Engineer: The target is a DUF306 domain-containing protein from unclassified Rhodobacterales, possibly just one domain of it: MFLAALTACDSPSLRMHGANRQVVEVGGSLFAVHWRGDEVEIYRTSIELSPSMSLTFAKATRAVEIATGCRVENGSLGGDVALMTARLECPGA

The starting nanobody, numbered sequentially like the target, is: QVQLQESGGGLVQAGGSLRLSCAASGSTSSISDMGWYRQAPGKLRELVAAIFSDGSTWYADSVKGRFTISRDNAKNTVYLQMNSLKAEDTAVYYCNALEKEDGEEYEYWGQGTQVTVSS

Predicted starting complex, target first:
Amino acid sequence: MFLAALTACDSPSLRMHGANRQVVEVGGSLFAVHWRGDEVEIYRTSIELSPSMSLTFAKATRAVEIATGCRVENGSLGGDVALMTARLECPGA
Amino acid sequence: QVQLQESGGGLVQAGGSLRLSCAASGSTSSISDMGWYRQAPGKLRELVAAIFSDGSTWYADSVKGRFTISRDNAKNTVYLQMNSLKAEDTAVYYCNALEKEDGEEYEYWGQGTQVTVSS
């Protein structure tokens, strides 16, 4: 009798297969930054209770700048405290 | 418990400068992130600048290059140096601090200080 291992291959991080990925720590928070072209997904991977959305978004913006060398396009950062999305403005693009 | 007291607000002409101070008192050893928010009439409160526990900083795009946040850990005080002020900077400015204690995070707010920029 074989039980096939059930895998969750379609997690949000797996949808960015082949994308660039970097983990960045900002102010004690950890972010997994995934980007391809001008699109970025940011996962907060550190354990934090009752996080402030404003501070989490500020830290994530710094994490994206550190990881990618690009700015976050003004007004493009969205999502929630665990999963954020944004668009990049990269020098020389 | 942590208590925050802002000072340094007031009336200033456009192009001028102000320095806001926020002194933290009480059990301040567990304070991690600190920041400044502002709220203009009819608008939502927005984060303007933050200084994180690792000393890194963040600024809203509308204030980059004009505002500087800094912290004096010996005095448990955070500052916001505001230069080249514009009418749109008029708001009540609130100091905010996070405290991390025993795996819990607590958020504290000051009473706010009015900044008015006349044209």

Analyst: All structures and binding effects here are computed by a prediction model, not measured in a laboratory.

Engineer: How does the binder fare with F to V at position 52, L to R at 98 and E to L at 104?

Analyst: F52 in CDR2 rests against target V26, G27, A58 and K59. In CDR3, L98 meets target L55, while E104 has no consistent partner. Predicted affinity decreases, and the model cannot place the mutant reliably. Losing either hydrophobic contact could be responsible.

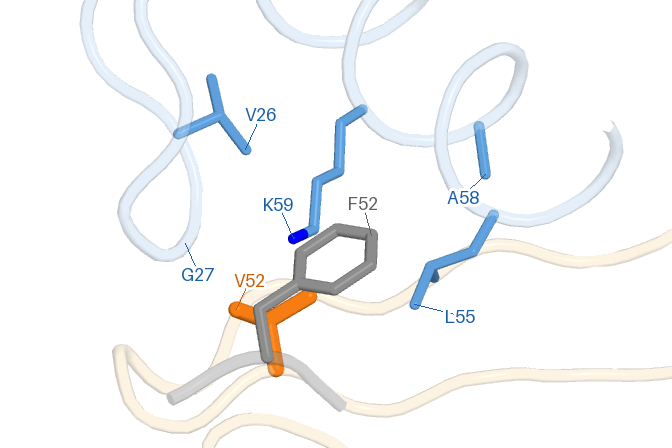
F to V at 52 near target V26, G27, A58 and K59, with the old side chain gray, the new orange and target residues blue. In every panel, a dashed line is a polar contact in that particular model; the text counts only contacts that most of the models share.

Engineer: What about T to D at 57, E to R at 101 and E to D at 105?

Analyst: Binder T57 grazes target R62, E101 has no regular contact, and E105 lies near the similarly charged target E48. This mutant is more likely to bind, by the model, and becomes the reference. The contacts are essentially unchanged and don't explain the gain.

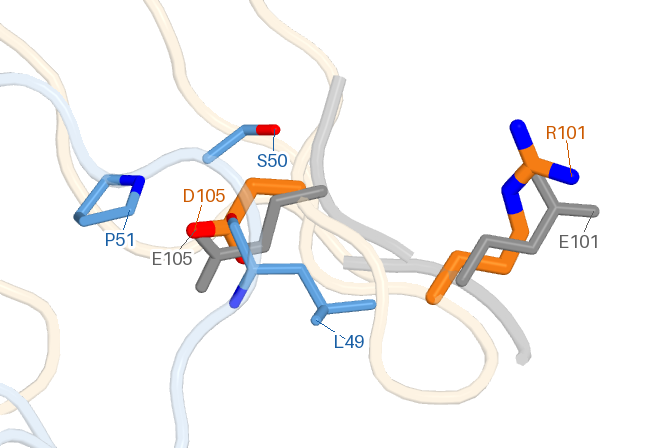
E to D at 105 and E to R at 101, with target L49, S50 and P51.

Engineer: Take F to M at 52, N to P at 96, L to I at 98 and D to E at 105.

Analyst: Besides altering F52, L98 and D105 near target E48, this replaces binder N96, which brushes target L55. Predicted affinity decreases sharply, with no dependable placement. The lost ring or a proline distorting the base of CDR3 might explain it.

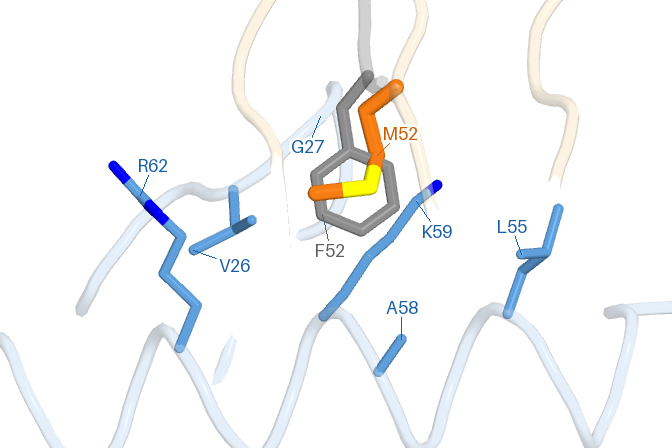
F to M at 52, with target V26, G27, A58 and K59.

Engineer: And F to Y at 52 alone?

Analyst: The ring that meets target V26, G27, A58 and K59 gains a hydroxyl. The mutant is less likely to bind, by the model, and its position is uncertain. The site may lack room or a partner for that polar group.

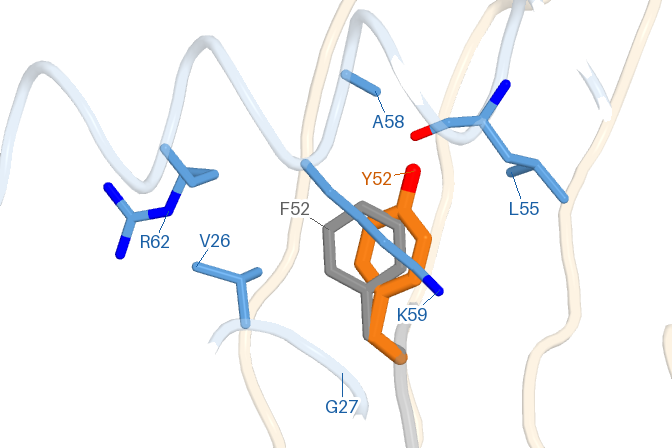
F to Y at 52, overlaid on the reference pose by target V26, G27, A58 and K59.

Engineer: Suppose we combine D to N at 33, F to I at 52, D to G at 57 and E to D at 104.

Analyst: Binder D33 in CDR1 forms a salt bridge with target K59, which F52 also touches. D57 skims target R62, and E104 now leans on target L49. There is a large decrease in predicted affinity, and no trustworthy pose. Removing both the charge and the ring beside K59 is a plausible cause.

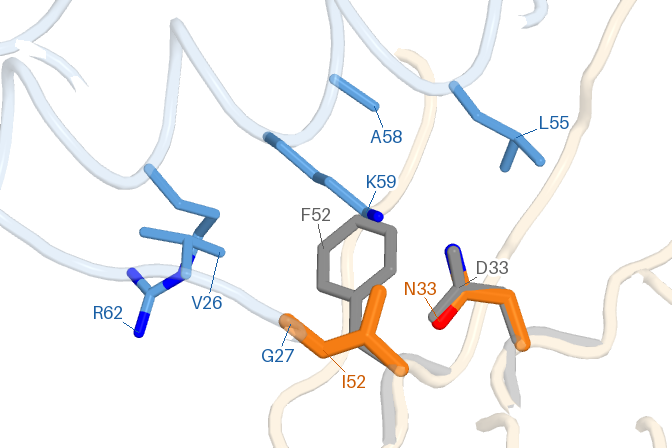
F to I at 52 and D to N at 33, overlaid on the reference pose near target V26, A58 and K59.

Engineer: How about F to E at 52, D to T at 54 and D to A at 105?

Analyst: F52 covers its hydrophobic patch, binder D54 hydrogen-bonds to the backbone of target G27, and D105 neighbors target E48. Binding is much less likely, by the model, which finds no convincing arrangement. Burying a charge at 52 could outweigh any relief from repulsion at 105.

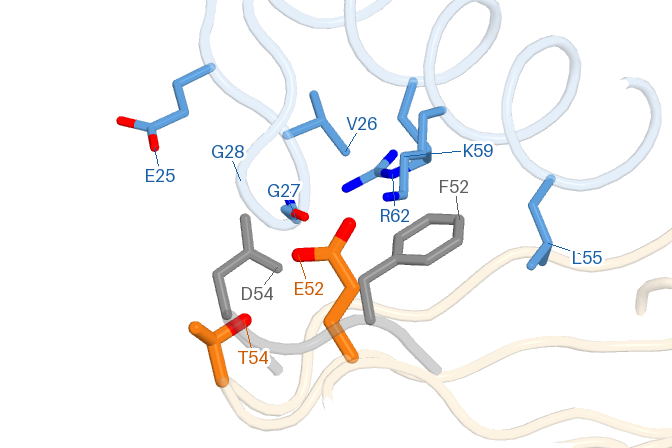
F to E at 52 and D to T at 54, overlaid on the reference pose near target V26, G27 and K59.

Engineer: Consider S to T at 53, D to T at 54 and W to F at 58.

Analyst: Binder S53 and D54 both hydrogen-bond to target G27's backbone, while W58 lies along target helix residues A58, T61 and R62. Predicted affinity decreases steeply, leaving the pose unresolved. Disturbed hydrogen bonds or a smaller ring could each contribute.

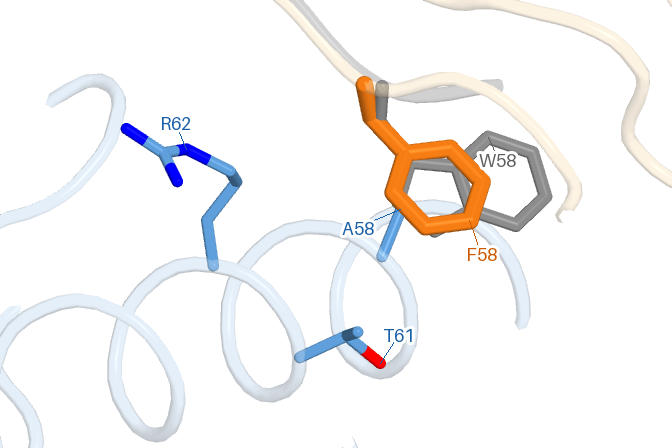
W to F at 58, with target A58, T61 and R62.

Engineer: What does D to Y at 54 do by itself?

Analyst: D54 sits against target G27 and bonds to its backbone. The mutant is far less likely to bind, by the model, and has no credible placement. This loop probably needs aspartate's compact hydrogen-bonding group.

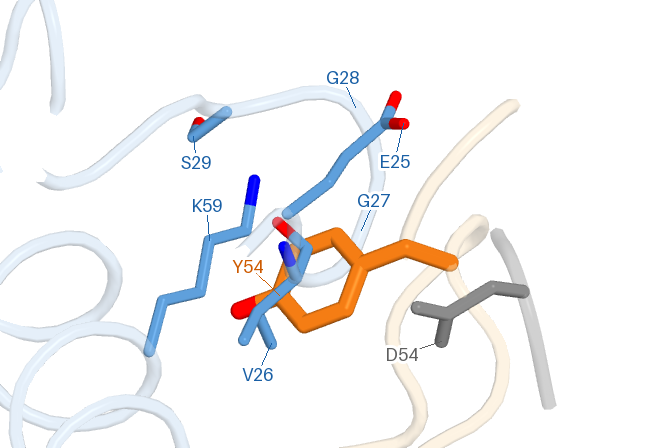
D to Y at 54, overlaid on the reference pose beside target V26, G27 and G28.

Engineer: And F to L at 52, D to L at 54, S to G at 56 and D to E at 57?

Analyst: F52 and D54 both engage target G27, while binder S56 and D57 lightly touch target V26 and R62, respectively. Predicted affinity decreases greatly, without a reliable pose. Replacing F52 and D54 is the likeliest cause, since each has been sensitive alone.

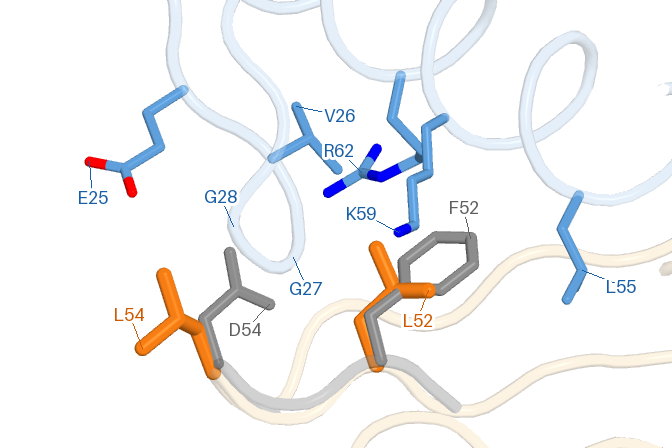
F to L at 52 and D to L at 54, overlaid on the reference pose near target V26, G27 and K59.

Engineer: What happens with E to R at 104?

Analyst: Binder E104 rests on target L49. Predicted affinity increases, making this the reference. Arginine keeps that contact and adds a hydrogen bond to target S50, probably helped by its long reach.

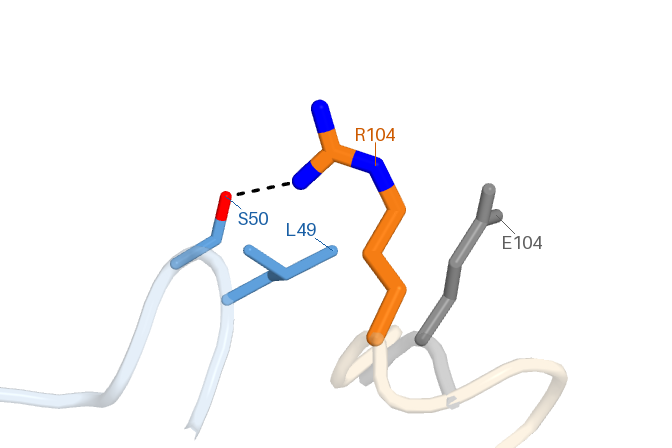
E to R at 104, with target L49 and S50.

Engineer: And S to M at 56?

Analyst: Binder S56 only just reaches target V26. This mutant is much more likely to bind, by the model, and takes over as reference. Methionine nestles against target V26 and I66, apparently covering hydrophobic surface that serine leaves open.

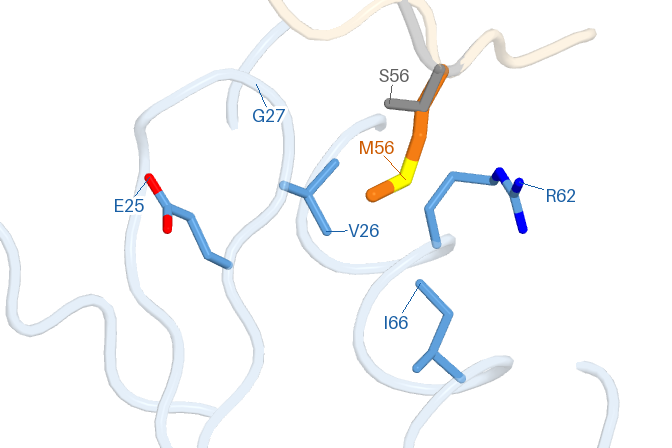
S to M at 56, with target V26, R62 and I66.

Engineer: What about D to Q at 57?

Analyst: Binder D57 now makes a backbone hydrogen bond with target R62. Predicted affinity is about level, so the reference stays. Glutamine keeps the bond, suggesting the side chain matters little.

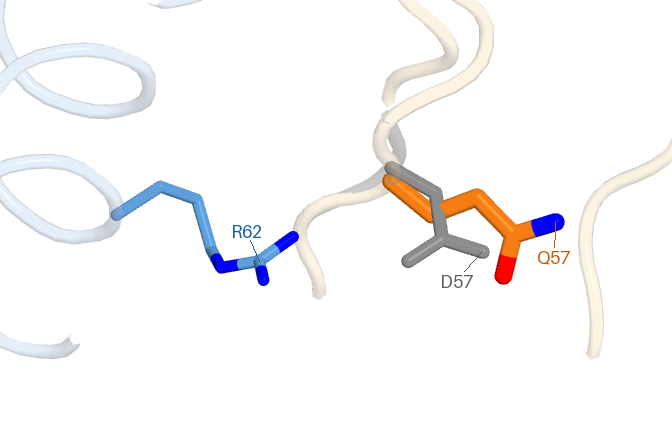
D to Q at 57, with target R62.

Engineer: Take M to W at 56, D to T at 57, L to A at 98 and E to D at 107.

Analyst: On the target, M56 contacts V26 and I66, D57 bonds to R62, L98 meets L55, and E107 in CDR3 brushes S52. Binding becomes far less likely, by the model, with no settled pose. Tryptophan may be too bulky, or alanine too small.

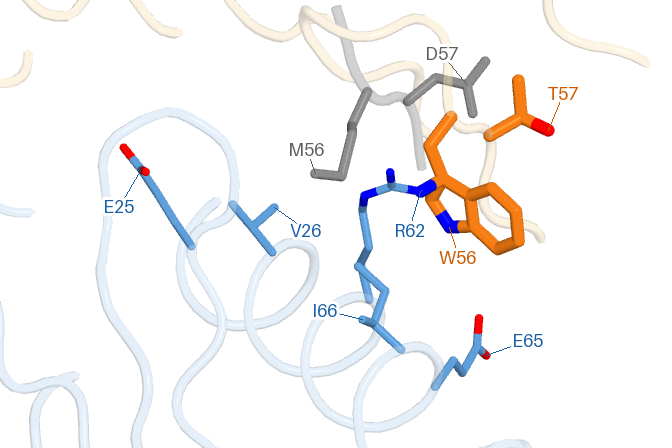
M to W at 56 and D to T at 57, with target V26, R62 and I66.

Engineer: And E to F at 107 alone?

Analyst: Binder E107 has only that glancing contact with target S52. Predicted affinity decreases heavily, and the placement is unreliable. So light a contact doesn't explain the loss.

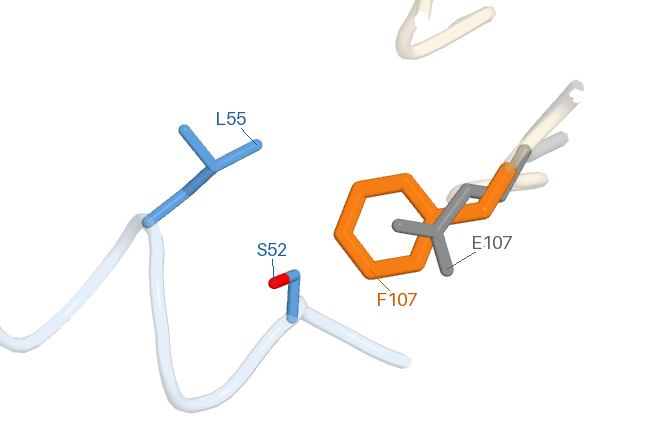
E to F at 107, overlaid on the reference pose near target S52 and L55.

Engineer: Consider S to T at 53, D to T at 57, L to I at 98 and G to N at 103.

Analyst: Binder S53 and D57 bond to target G27 and R62, respectively, L98 meets target L55, and G103 skims target L49. Predicted affinity increases, and all these mutations enter the reference. T53 trades its hydrogen bond for close contact with G27, while T57 and I98 keep their partners. N103 pairs backbone to backbone with L49. Binder L47 also gains contact with target L55, and D105 with target P51. A better seated CDR3 may help, though no mutation is isolated.

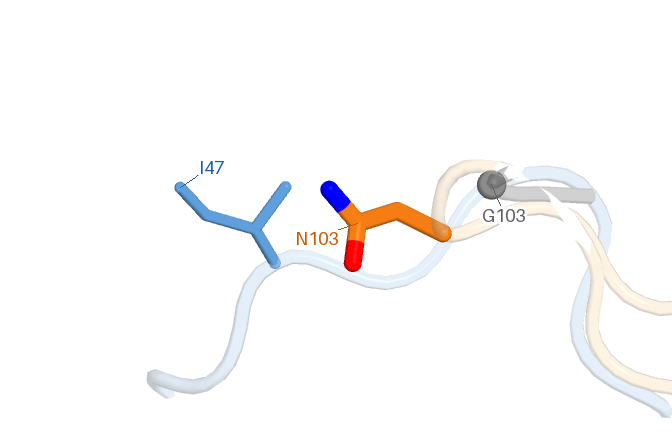
G to N at 103, with target I47.

Engineer: What about T to I at 57, D to E at 102 and N to L at 103?

Analyst: Binder T57 and N103 make backbone hydrogen bonds with target R62 and L49, respectively, and D102 grazes L49. The mutant is about as likely to bind, by the model, so the reference stands. All these contacts persist, probably because the bonds use the main chain.

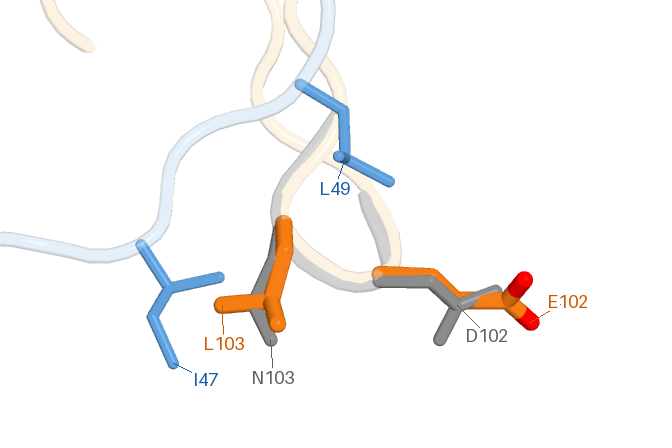
N to L at 103 and D to E at 102, with target I47 and L49.

Engineer: Which design is best overall?

Analyst: The current reference, with a confidently modelled interface and far higher predicted affinity than the start: QVQLQESGGGLVQAGGSLRLSCAASGSTSSISDMGWYRQAPGKLRELVAAIFTDGMTWYADSVKGRFTISRDNAKNTVYLQMNSLKAEDTAVYYCNAIEKRDNRDYEYWGQGTQVTVSS

It carries T53, M56, I98, R101, N103, R104 and D105, with position 57 back at threonine.

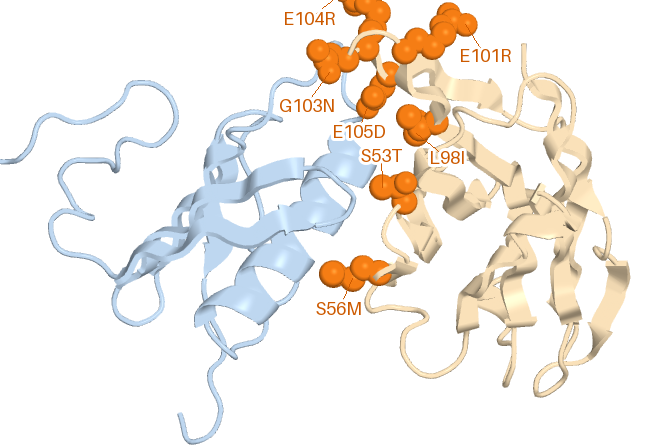
The final complex, with the target pale blue, the binder pale orange and side chains differing from the start as orange spheres.

Engineer: What does this target want from a binder?

Analyst: The predictions favor a CDR2 with phenylalanine at 52 against target V26, G27, A58 and K59, aspartate at 54 for target G27's backbone, and a flexible hydrophobic methionine at 56 for target V26 and I66. They also support keeping W58 along the helix and D33 opposite target K59, though neither is changed alone.

Target L55 takes aliphatic contacts from framework L47 and leucine or isoleucine at 98. CDR3 follows the target loop, with K100 forming a salt bridge to E48, the backbones of 103 and 105 bonding to L49, and arginine at 104 reaching S50. Positions 57 and 103 tolerate varied side chains.

The model argues against replacing F52, even with tyrosine, replacing D54, or putting phenylalanine at 107. Tryptophan at 56 and alanine or arginine at 98 are also suspect, but appear only alongside other mutations.